# Tuning an antibody Fv against an archaeal UPF0248 protein

A protein surface that mixes charged and nonpolar side chains poses a double problem. A binder gains by covering the nonpolar ones, but any charge it buries along the way loses its water and needs a new partner. Here that surface belongs to the UPF0248 protein HZB03_02475 from a Candidatus Woesearchaeota archaeon, and the binder is an antibody Fv.

Target sequence, possibly one domain of the protein: MQPIRELLSKIMWDPNENPELYSIFYLDRIKNKLAEVTFEDIISISENFMLITHDDEQVDIPLHRVREVRCEGKLIWQRPKSEMD

Starting design: VH: DVQLQESGPSLVKPSQTLSLTCSVTGDSMSSWSWSWIRKFPGNRLEYMGFVMKKGLTSYNPSLKSRISITRDTSKNQYYLDLNSVTTEDTATYYCANVFRAYWGQGTLVTVSA VL: DIVLTQSPATLSVTPGNSVSLSCRASQSILKVVHWYQQKSHESPRLLIKYASGLLSGIPSRFSGSGSGTDFTLSINSVETEDFGMYFCQQGFDANLTFGGGTKLEIK

Structure prediction before any mutation:
């Protein structure tokens, strides 16, 4: 399982990838639910965070909160249960 | 194919507002973000900021007090307003989508009394 | 701000020879660096994306490498059409920045 930071950066910037096919699911700790973000809403991906747009604001999401990445609906990356909060 | 074209004045007086338009053809503004970039005399490039398809903006901190980037999706256009210009704002201004590697032809704006 | 330092500022080369252009970042930017060519009176042209990803339509004599803070654009057997300015650009954070450029000129 490749590190999530490396996977997200590759999907976003590698010219052989199509970011439009992907969705990222992270834990919203306030709502205690998975939330979906697509790459068109990602501003940047840093070492430990992804900066996204949410409700017309910029929000930093810790990468350790990312639970799943899907390509065309198919699961391609999942955080191991042993690493979940 | 996507094409970007800058339009606006080529000469602006100090203390005025520089206003430019970017017209996008061949695709909608559905891509990630749409930017303004300028090239100073001496070949230095400076990223000015962007507007996202949902209207959220992000600006270069050095310009934040005097820059505004807006859009009109019905016209497939986005705009640059740079307030209180000085001669140091003389540059070639580009509209661009750096994510998709689309660039306009550039327009030289001279700030001179 | 993430500062990108390009060296050399000017590189004189005889066509047919190979060159390497350097871009160094003030902090790690992983592989999120892109290379542009800009000829006189033209808009920047993207050559390499994500450190080493050659864009479609760009000649294979161009290549990119590096990770972290040190990045290189290489041109194998420079052709006369390759002369001009070369810029690196980071997309690691939202405040995008460019290097100061390297001018590639005929020796």
């Amino acid at each position: 399982m490749q590190p999530i930071r490396e996977l997200l950066s590759k999907i976003m910037w590698d010219p052989n990838e199509n970011p439009e096919l992907y969705s990222i699911f992270y834990l919203d700790r306030i709502k205690n639910k998975l939330a979906e973000v697509t790459f068109e809403d990602i501003i940047s991906i840093s070492e430990n965070f992804m900066l996204i747009t949410h409700d017309d604001e910029q929000v930093d999401i810790p990468l350790h909160r990312v639970r799943e990445v899907r390509c065309e609906g198919k699961l391609i990356w999942q955080r191991p249960k042993s690493e979940m909060d | 194919d996507v094409q970007l074209q800058e339009s606006g004045p080529s000469l602006v007086k100090p203390s005025q507002t520089l206003s430019l338009t970017c017209s996008v053809t061949g695709d909608s503004m559905s891509s990630w973000s749409w930017s303004w970039i300028r090239k100073f005399p001496g070949n230095r490039l400076e990223y000015m900021g962007f507007v996202m398809k949902k209207g959220l903006t992000s600006y270069n901190p050095s310009l934040k007090s005097r820059i505004s980037i807006t859009r009109d999706t019905s016209k497939n256009q986005y705009y640059l307003d740079l307030n209180s210009v000085t001669t140091e704002d003389t540059a070639t201004y580009y509209c661009a989508n750096v994510f998709r590697a689309y660039w306009g032809q550039g327009t030289l704006v001279t700030v001179s009394a | 701000d993430i500062v990108l330092t390009q060296s050399p500022a000017t590189l004189s080369v005889t066509p047919g020879n190979s060159v390497s252009l350097s871009c160094r970042a003030s902090q790690s930017i992983l592989k999120v660096v892109h290379w542009y060519q800009q000829k006189s009176h033209e808009s920047p042209r993207l050559l390499i994306k994500y450190a080493s990803g050659l864009l479609s339509g760009i000649p294979s004599r161009f290549s990119g490498s590096g990770s972290g803070t040190d990045f290189t654009l290489s041109i194998n057997s420079v052709e006369t059409e390759d002369f001009g300015m070369y810029f690196c650009q980071q997309g690691f954070d939202a405040n995008l920045t460019f290097g100061g450029g390297t001018k590639l000129e005929i020796k």

All structures and outcomes here are computational predictions, untested by experiment.

Binder residues carry H: for the heavy chain or L: for the light chain, and target residues have no prefix. Numbering is sequential along each chain. A script chooses the replacements, and each variant is built on and compared with the best design so far, the incumbent. The first incumbent is the starting design, which cannot be placed reliably on the target.

## 1. H:Ser30Thr/H:Thr57Ile/L:Gly53Ser

This variant is expected to be a weaker binder than the starting design. The replacements enlarge small residues in CDR-H1, CDR-H2 and CDR-L2, and one swaps a hydroxyl for hydrocarbon. Neither design docks convincingly, so no contacts are available to explain the decline.

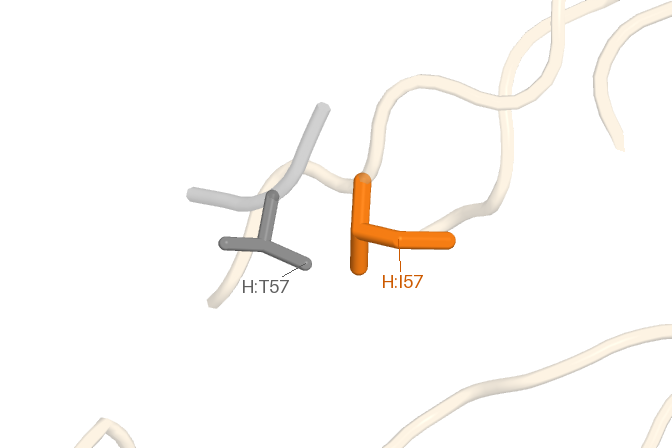
H:Thr57Ile with no target residue near enough to draw; close-ups show old side chains in gray, new ones in orange and target residues in blue. Dashes in these pictures mark polar contacts in a single prediction; a bond that most other predictions lack is treated as absent in the text.

## 2. H:Leu56Ile/L:Val32Ala

Predicted affinity decreases. In CDR-H2, isoleucine keeps the size of leucine but branches closer to the backbone, while in CDR-L1 alanine offers less nonpolar surface than valine. The binding mode stays uncertain, and the loss cannot be assigned to either change.

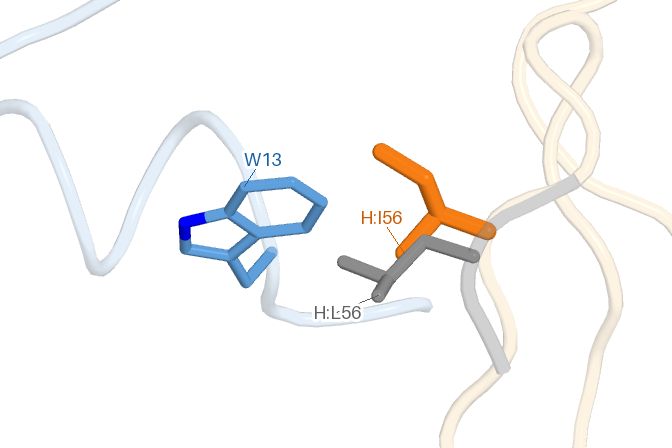
H:Leu56Ile and target Trp13, with the old binder overlaid on the new pose.

## 3. H:Phe50Leu/H:Phe99Val/L:Tyr50Phe

The calculation disfavors this set. It strips aromatic rings from CDR-H2 and CDR-H3 and a hydroxyl from CDR-L2. Rings offer broad faces for burial, so losing them is a plausible cost, but there is no dependable complex in which to check this.

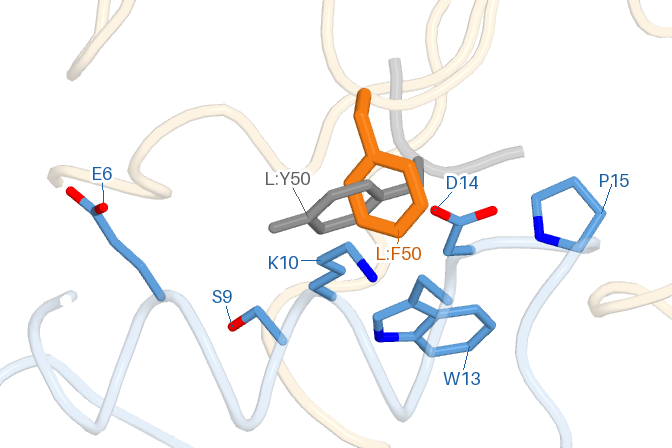
L:Tyr50Phe with target Glu6, Ser9, Lys10, Trp13, Asp14 and Pro15.

## 4. L:Ala94Ile/L:Leu96Tyr

These two CDR-L3 replacements are expected to weaken binding. Both add bulk, which pays only if the loop is held against a surface that can receive it. The Fv still finds no settled position, so the cause remains unknown.

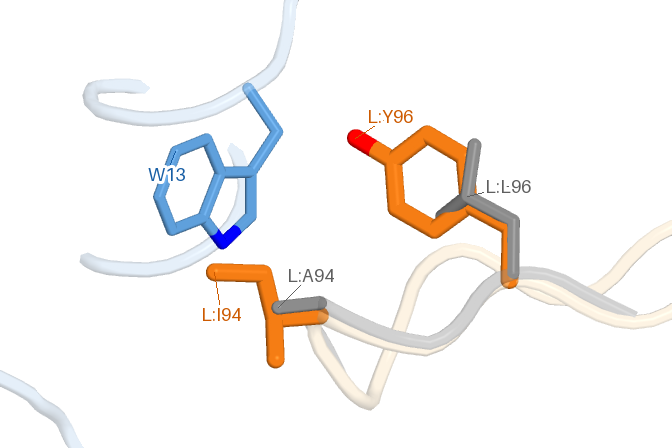
L:Ala94Ile/L:Leu96Tyr and target Trp13, with the old binder overlaid on the new pose.

## 5. H:Ser58Lys/L:Val32Ala

Predicted affinity is essentially unchanged, and the starting design remains the incumbent. CDR-H2 gains a positive charge, and CDR-L1 is trimmed as in variant 2. With the docking still unresolved, two neutral changes cannot be told from two that cancel.

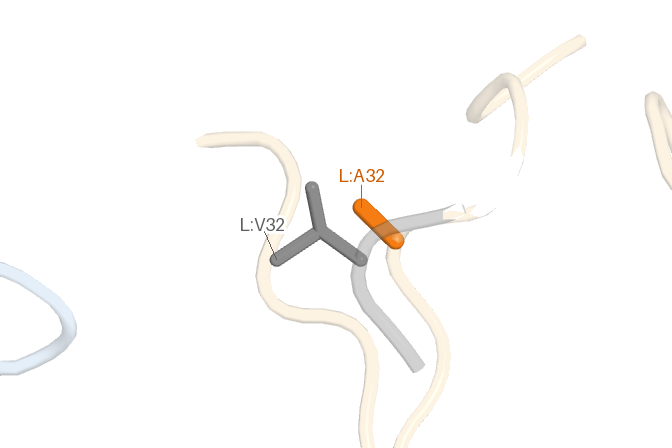
L:Val32Ala, with the old binder overlaid on the new pose and no target residue within drawing range.

## 6. H:Lys53Arg/L:Asp93Ser

The result is expected to be a weaker binder. Arginine keeps the positive charge in CDR-H2 but spreads it over a larger, flat group, and serine removes a negative charge from CDR-L3. Again, no trustworthy contacts account for the outcome.

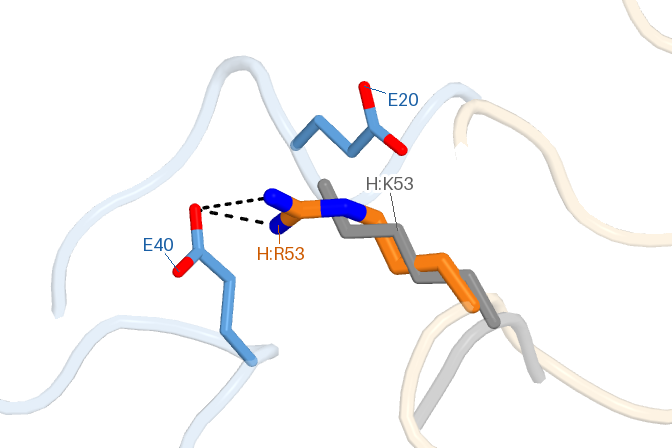
H:Lys53Arg with target Glu20 and Glu40, the old binder overlaid on the new pose.

## 7. H:Met52Lys/H:Leu56Ile

Predicted affinity increases, and this CDR-H2 pair enters the incumbent. For the first time the Fv takes up a defined position. H:Lys52 forms a hydrogen bond to the backbone of Ile42 and lies against Ile43, while H:Ile56 rests on the strand residues Ile43, Thr53 and Gln58.

Lysine suits such a spot because its hydrocarbon stem can cover a nonpolar neighbor and its tip can donate a hydrogen bond, which methionine cannot. It is tempting to credit lysine alone, since H:Leu56Ile also appeared in the disfavored variant 2. That variant carried a different second change, however, so neither replacement is isolated.

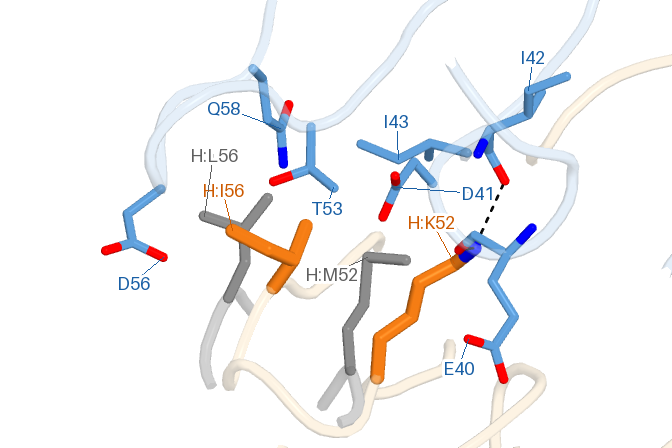
H:Met52Lys/H:Leu56Ile with target residues including Glu40, Ile42, Ile43, Thr53 and Gln58.

## 8. H:Arg100Ala/L:Asp93Ser/L:Ala94Ile

Predicted affinity decreases sharply, and the defined binding mode is lost. In the incumbent, H:Arg100 of CDR-H3 forms a salt bridge with Glu20, which alanine cannot do. The CDR-L3 residues have only glancing contacts, L:Asp93 with Ile45 and L:Ala94 with Ile43 and Ser44. The missing charge pair is the likeliest cause, although the light-chain changes may contribute.

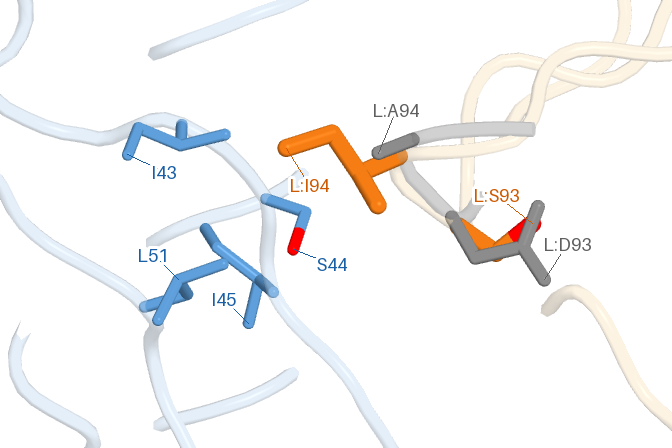
L:Asp93Ser/L:Ala94Ile with target Ile43, Ser44, Ile45 and Leu51, the variant overlaid on the earlier design's pose.

## 9. H:Val98Leu/L:Ala51Gly

This variant is favored by the calculation, and both replacements are kept. H:Leu98 in CDR-H3 only brushes Trp13, as valine did, and L:Gly51 in CDR-L2, like the alanine before it, has no lasting target contact. The contacts do not explain the gain; a change in how the loops sit is one possibility.

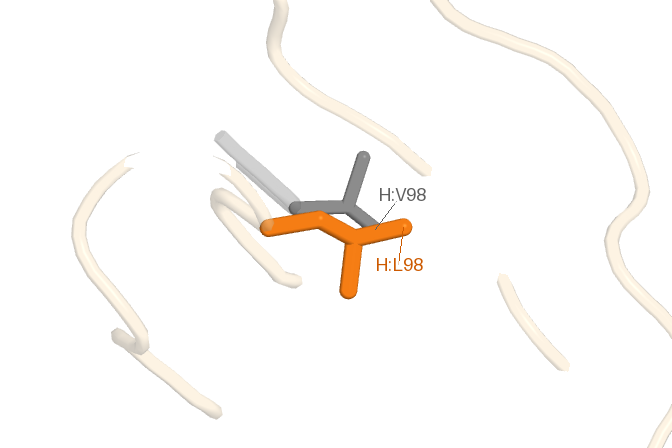
H:Val98Leu, with no target residue close enough to show.

## 10. H:Trp32Arg/H:Lys54Asn

A much weaker binder is expected, and its placement becomes unreliable. H:Trp32 in CDR-H1 had covered Pro19, whereas H:Lys54 in CDR-H2 had only grazed Asp41. Proline's ring sits well against an aromatic face, so a flexible, charged arginine is probably a poor substitute, even with Glu20 next door. Losing the lysine's charge near Asp41 may add to the cost.

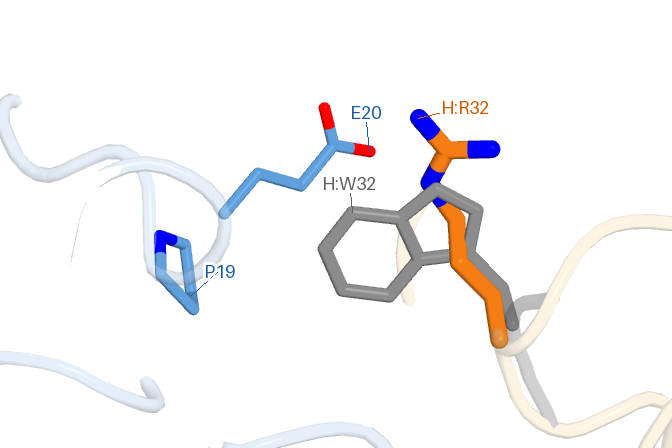
H:Trp32Arg with target Pro19 and Glu20, the variant overlaid on the earlier design's pose.

## 11. H:Ser31Met/H:Phe50Tyr/H:Ile56Glu

The calculation disfavors this variant, which docks differently. In CDR-H2, H:Phe50 had lain against Ile43, but H:Tyr50 instead meets Pro15 and hydrogen-bonds to the Trp13 backbone. H:Glu56 gives up the contacts isoleucine made with Ile43 and Thr53, and H:Met31 in CDR-H1 loses serine's faint contact with Glu40.

A carboxylate is costly to bury against isoleucine, which may be why CDR-H2 shifts. A new hydrogen bond need not make up for an abandoned nonpolar patch.

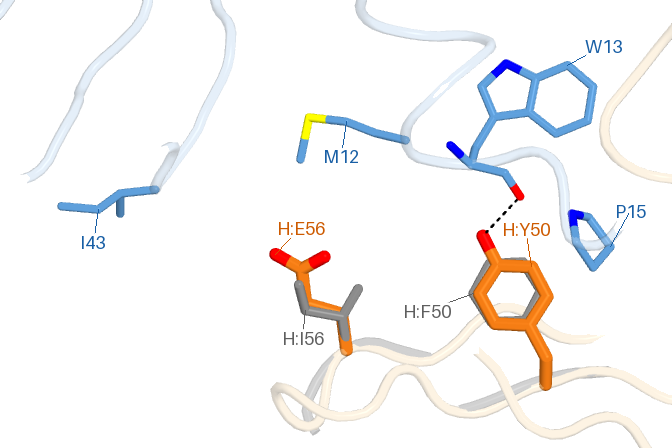
H:Phe50Tyr/H:Ile56Glu with target Met12, Trp13, Pro15 and Ile43, the old binder overlaid on the new pose.

## 12. H:Phe99Tyr/L:Ala94Ile/L:Leu96Tyr

This variant is expected to be a stronger binder and becomes the incumbent. In CDR-H3, H:Phe99 had contacted Met12 and Trp13, and H:Tyr99 now contacts Trp13 and Pro19. L:Ile94 sits against Ile43 and Ser44, where alanine just reached Ser44. L:Tyr96 meets Trp13, whereas leucine had no consistent partner.

The larger side chains appear to cover more nonpolar surface. The same light-chain pair was disfavored in variant 4, so context matters: the extra bulk may help only once the Fv is anchored, or only alongside H:Tyr99.

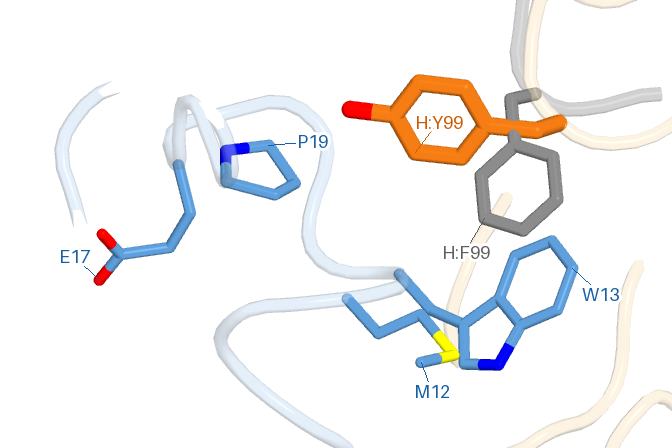
H:Phe99Tyr with target Met12, Trp13, Glu17 and Pro19.

## 13. H:Trp32Phe/L:Leu55Met/L:Phe92Tyr

Predicted affinity increases, and all three replacements are carried forward. H:Trp32 had touched Pro19 and Phe39. The smaller H:Phe32 keeps Pro19, gives up Phe39 and forms a backbone hydrogen bond to Glu40. In CDR-L2, L:Met55 reaches Pro15, where leucine made no steady contact. L:Tyr92 in CDR-L3 preserves phenylalanine's packing and backbone hydrogen bond with Arg5.

Together with variant 10, this suggests that Pro19 is well served by an aromatic ring, which need not be large. Methionine's flexible chain may supply the reach to Pro15, but the gain belongs to the set.

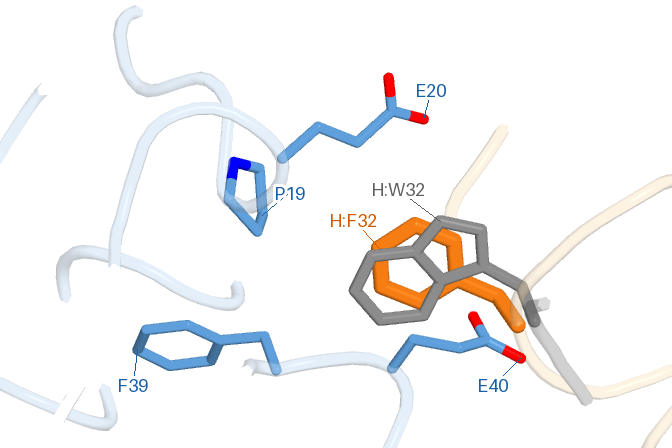
H:Trp32Phe with target Pro19, Glu20, Phe39 and Glu40.

## 14. L:Gly53Leu/L:Tyr92Trp

This pair is strongly disfavored by the calculation. L:Leu53 presses against Asp14 and Pro15, where glycine merely skimmed Pro15. L:Trp92 still lies on Arg5 but lacks the backbone hydrogen bond. Elsewhere, L:Tyr50 loses contact with Asp14, while H:Lys52 gains contact with Glu40 and a hydrogen bond to the Phe39 backbone.

Changes so far apart suggest that the added bulk nudges the whole Fv. Leucine may also shield Asp14 from water without offering it a polar partner.

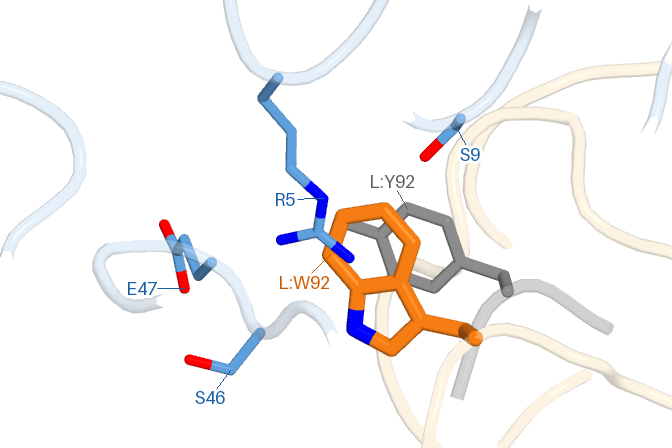
L:Tyr92Trp with target Arg5, Ser9, Ser46 and Glu47.

## 15. H:Tyr99Gly/L:Gly53Arg

Predicted affinity drops steeply, leaving no credible docking. In the current incumbent, H:Tyr99 lies against Met12 and Trp13. Glycine removes that ring and makes CDR-H3 more flexible, while arginine puts a long, charged side chain where L:Gly53 lightly met Pro15. Uncovering the nonpolar patch and crowding the target loop are both plausible causes.

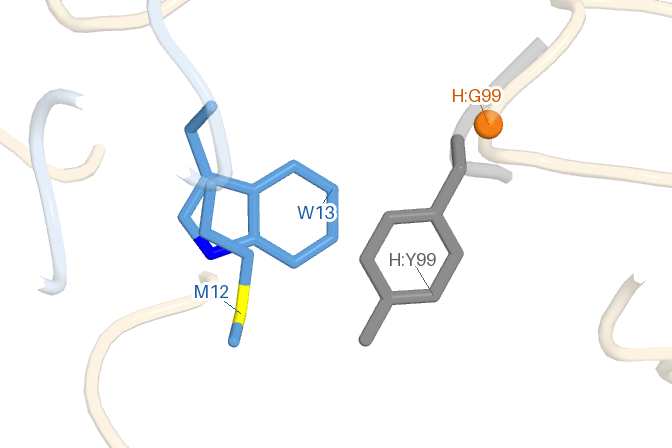
H:Tyr99Gly with target Met12 and Trp13, the variant overlaid on the earlier design's pose.

## 16. H:Ser31Arg/L:Leu30Arg/L:Gly53Leu

This variant is expected to be a far weaker binder, with no well-defined position on the target. H:Ser31 had been in slight contact with Glu20 and Glu40, and L:Leu30 in CDR-L1 had rested against Glu6. Arginine looks complementary at both places, but a salt bridge needs room and suitable geometry as well as opposite charges. The arginines may not be responsible, though, since L:Gly53Leu again adds bulk beside Pro15.

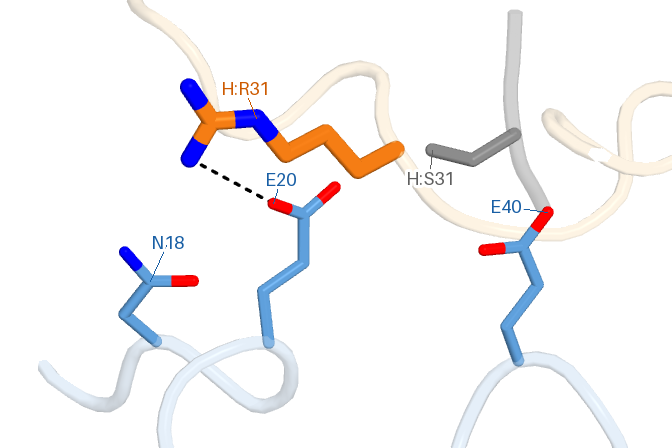
H:Ser31Arg with target Asn18, Glu20 and Glu40.

## What this target wants from a binder

The best design overall is variant 13, which also carries the replacements from variants 7, 9 and 12. It is predicted to bind far more strongly than the starting design, although confidence in its modelled interface is only moderate.

Final design: VH: DVQLQESGPSLVKPSQTLSLTCSVTGDSMSSFSWSWIRKFPGNRLEYMGFVKKKGITSYNPSLKSRISITRDTSKNQYYLDLNSVTTEDTATYYCANLYRAYWGQGTLVTVSA VL: DIVLTQSPATLSVTPGNSVSLSCRASQSILKVVHWYQQKSHESPRLLIKYGSGLMSGIPSRFSGSGSGTDFTLSINSVETEDFGMYFCQQGYDINYTFGGGTKLEIK

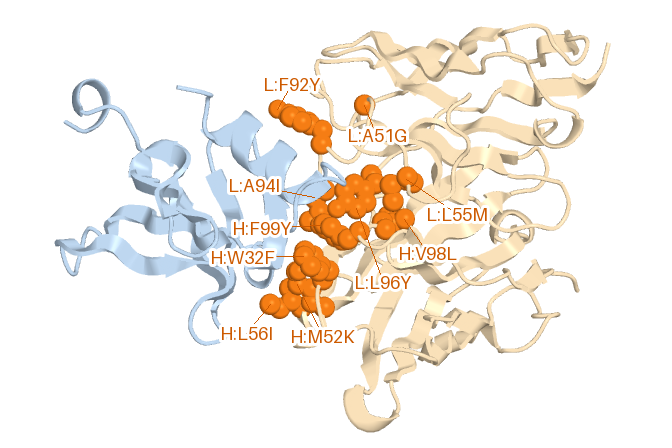
The whole final complex, with the target in pale blue, the binder in pale orange and side chains that differ from the start as orange spheres.

The predictions favor enclosing the helical Trp13, largely with aromatic and nonpolar side chains. H:Tyr99, L:Tyr96, L:Tyr50, L:Val32, L:His34 and the framework residue L:Lys49 surround it, and L:Gly91 adds a backbone hydrogen bond. H:Tyr99 also covers Met12, and L:Tyr50 extends to Lys10 and Asp14.

Around this center, they favor branched hydrocarbon on the strand residue Ile43, supplied by H:Ile56 and L:Ile94, an aromatic ring on Pro19 from H:Phe32, and a flexible nonpolar chain on Pro15 from L:Met55. At the other end of the Trp13 helix, L:Leu30 lies against Glu6, and L:Tyr92 holds Arg5 through packing and a backbone hydrogen bond. Positive residues are favored where they have specific partners: H:Arg100 pairs with Glu20, and H:Lys52 now hydrogen-bonds to the Glu40 backbone.

The predictions disfavor variants that put charge on the Pro19 or Ile43 patches, remove the ring of H:Tyr99 or the charge of H:Arg100, or enlarge L:Tyr92. Every variant that replaces L:Gly53 is also disfavored, so that position is probably best left small. Since no replacement is tested alone, each of these preferences is an inference from combinations.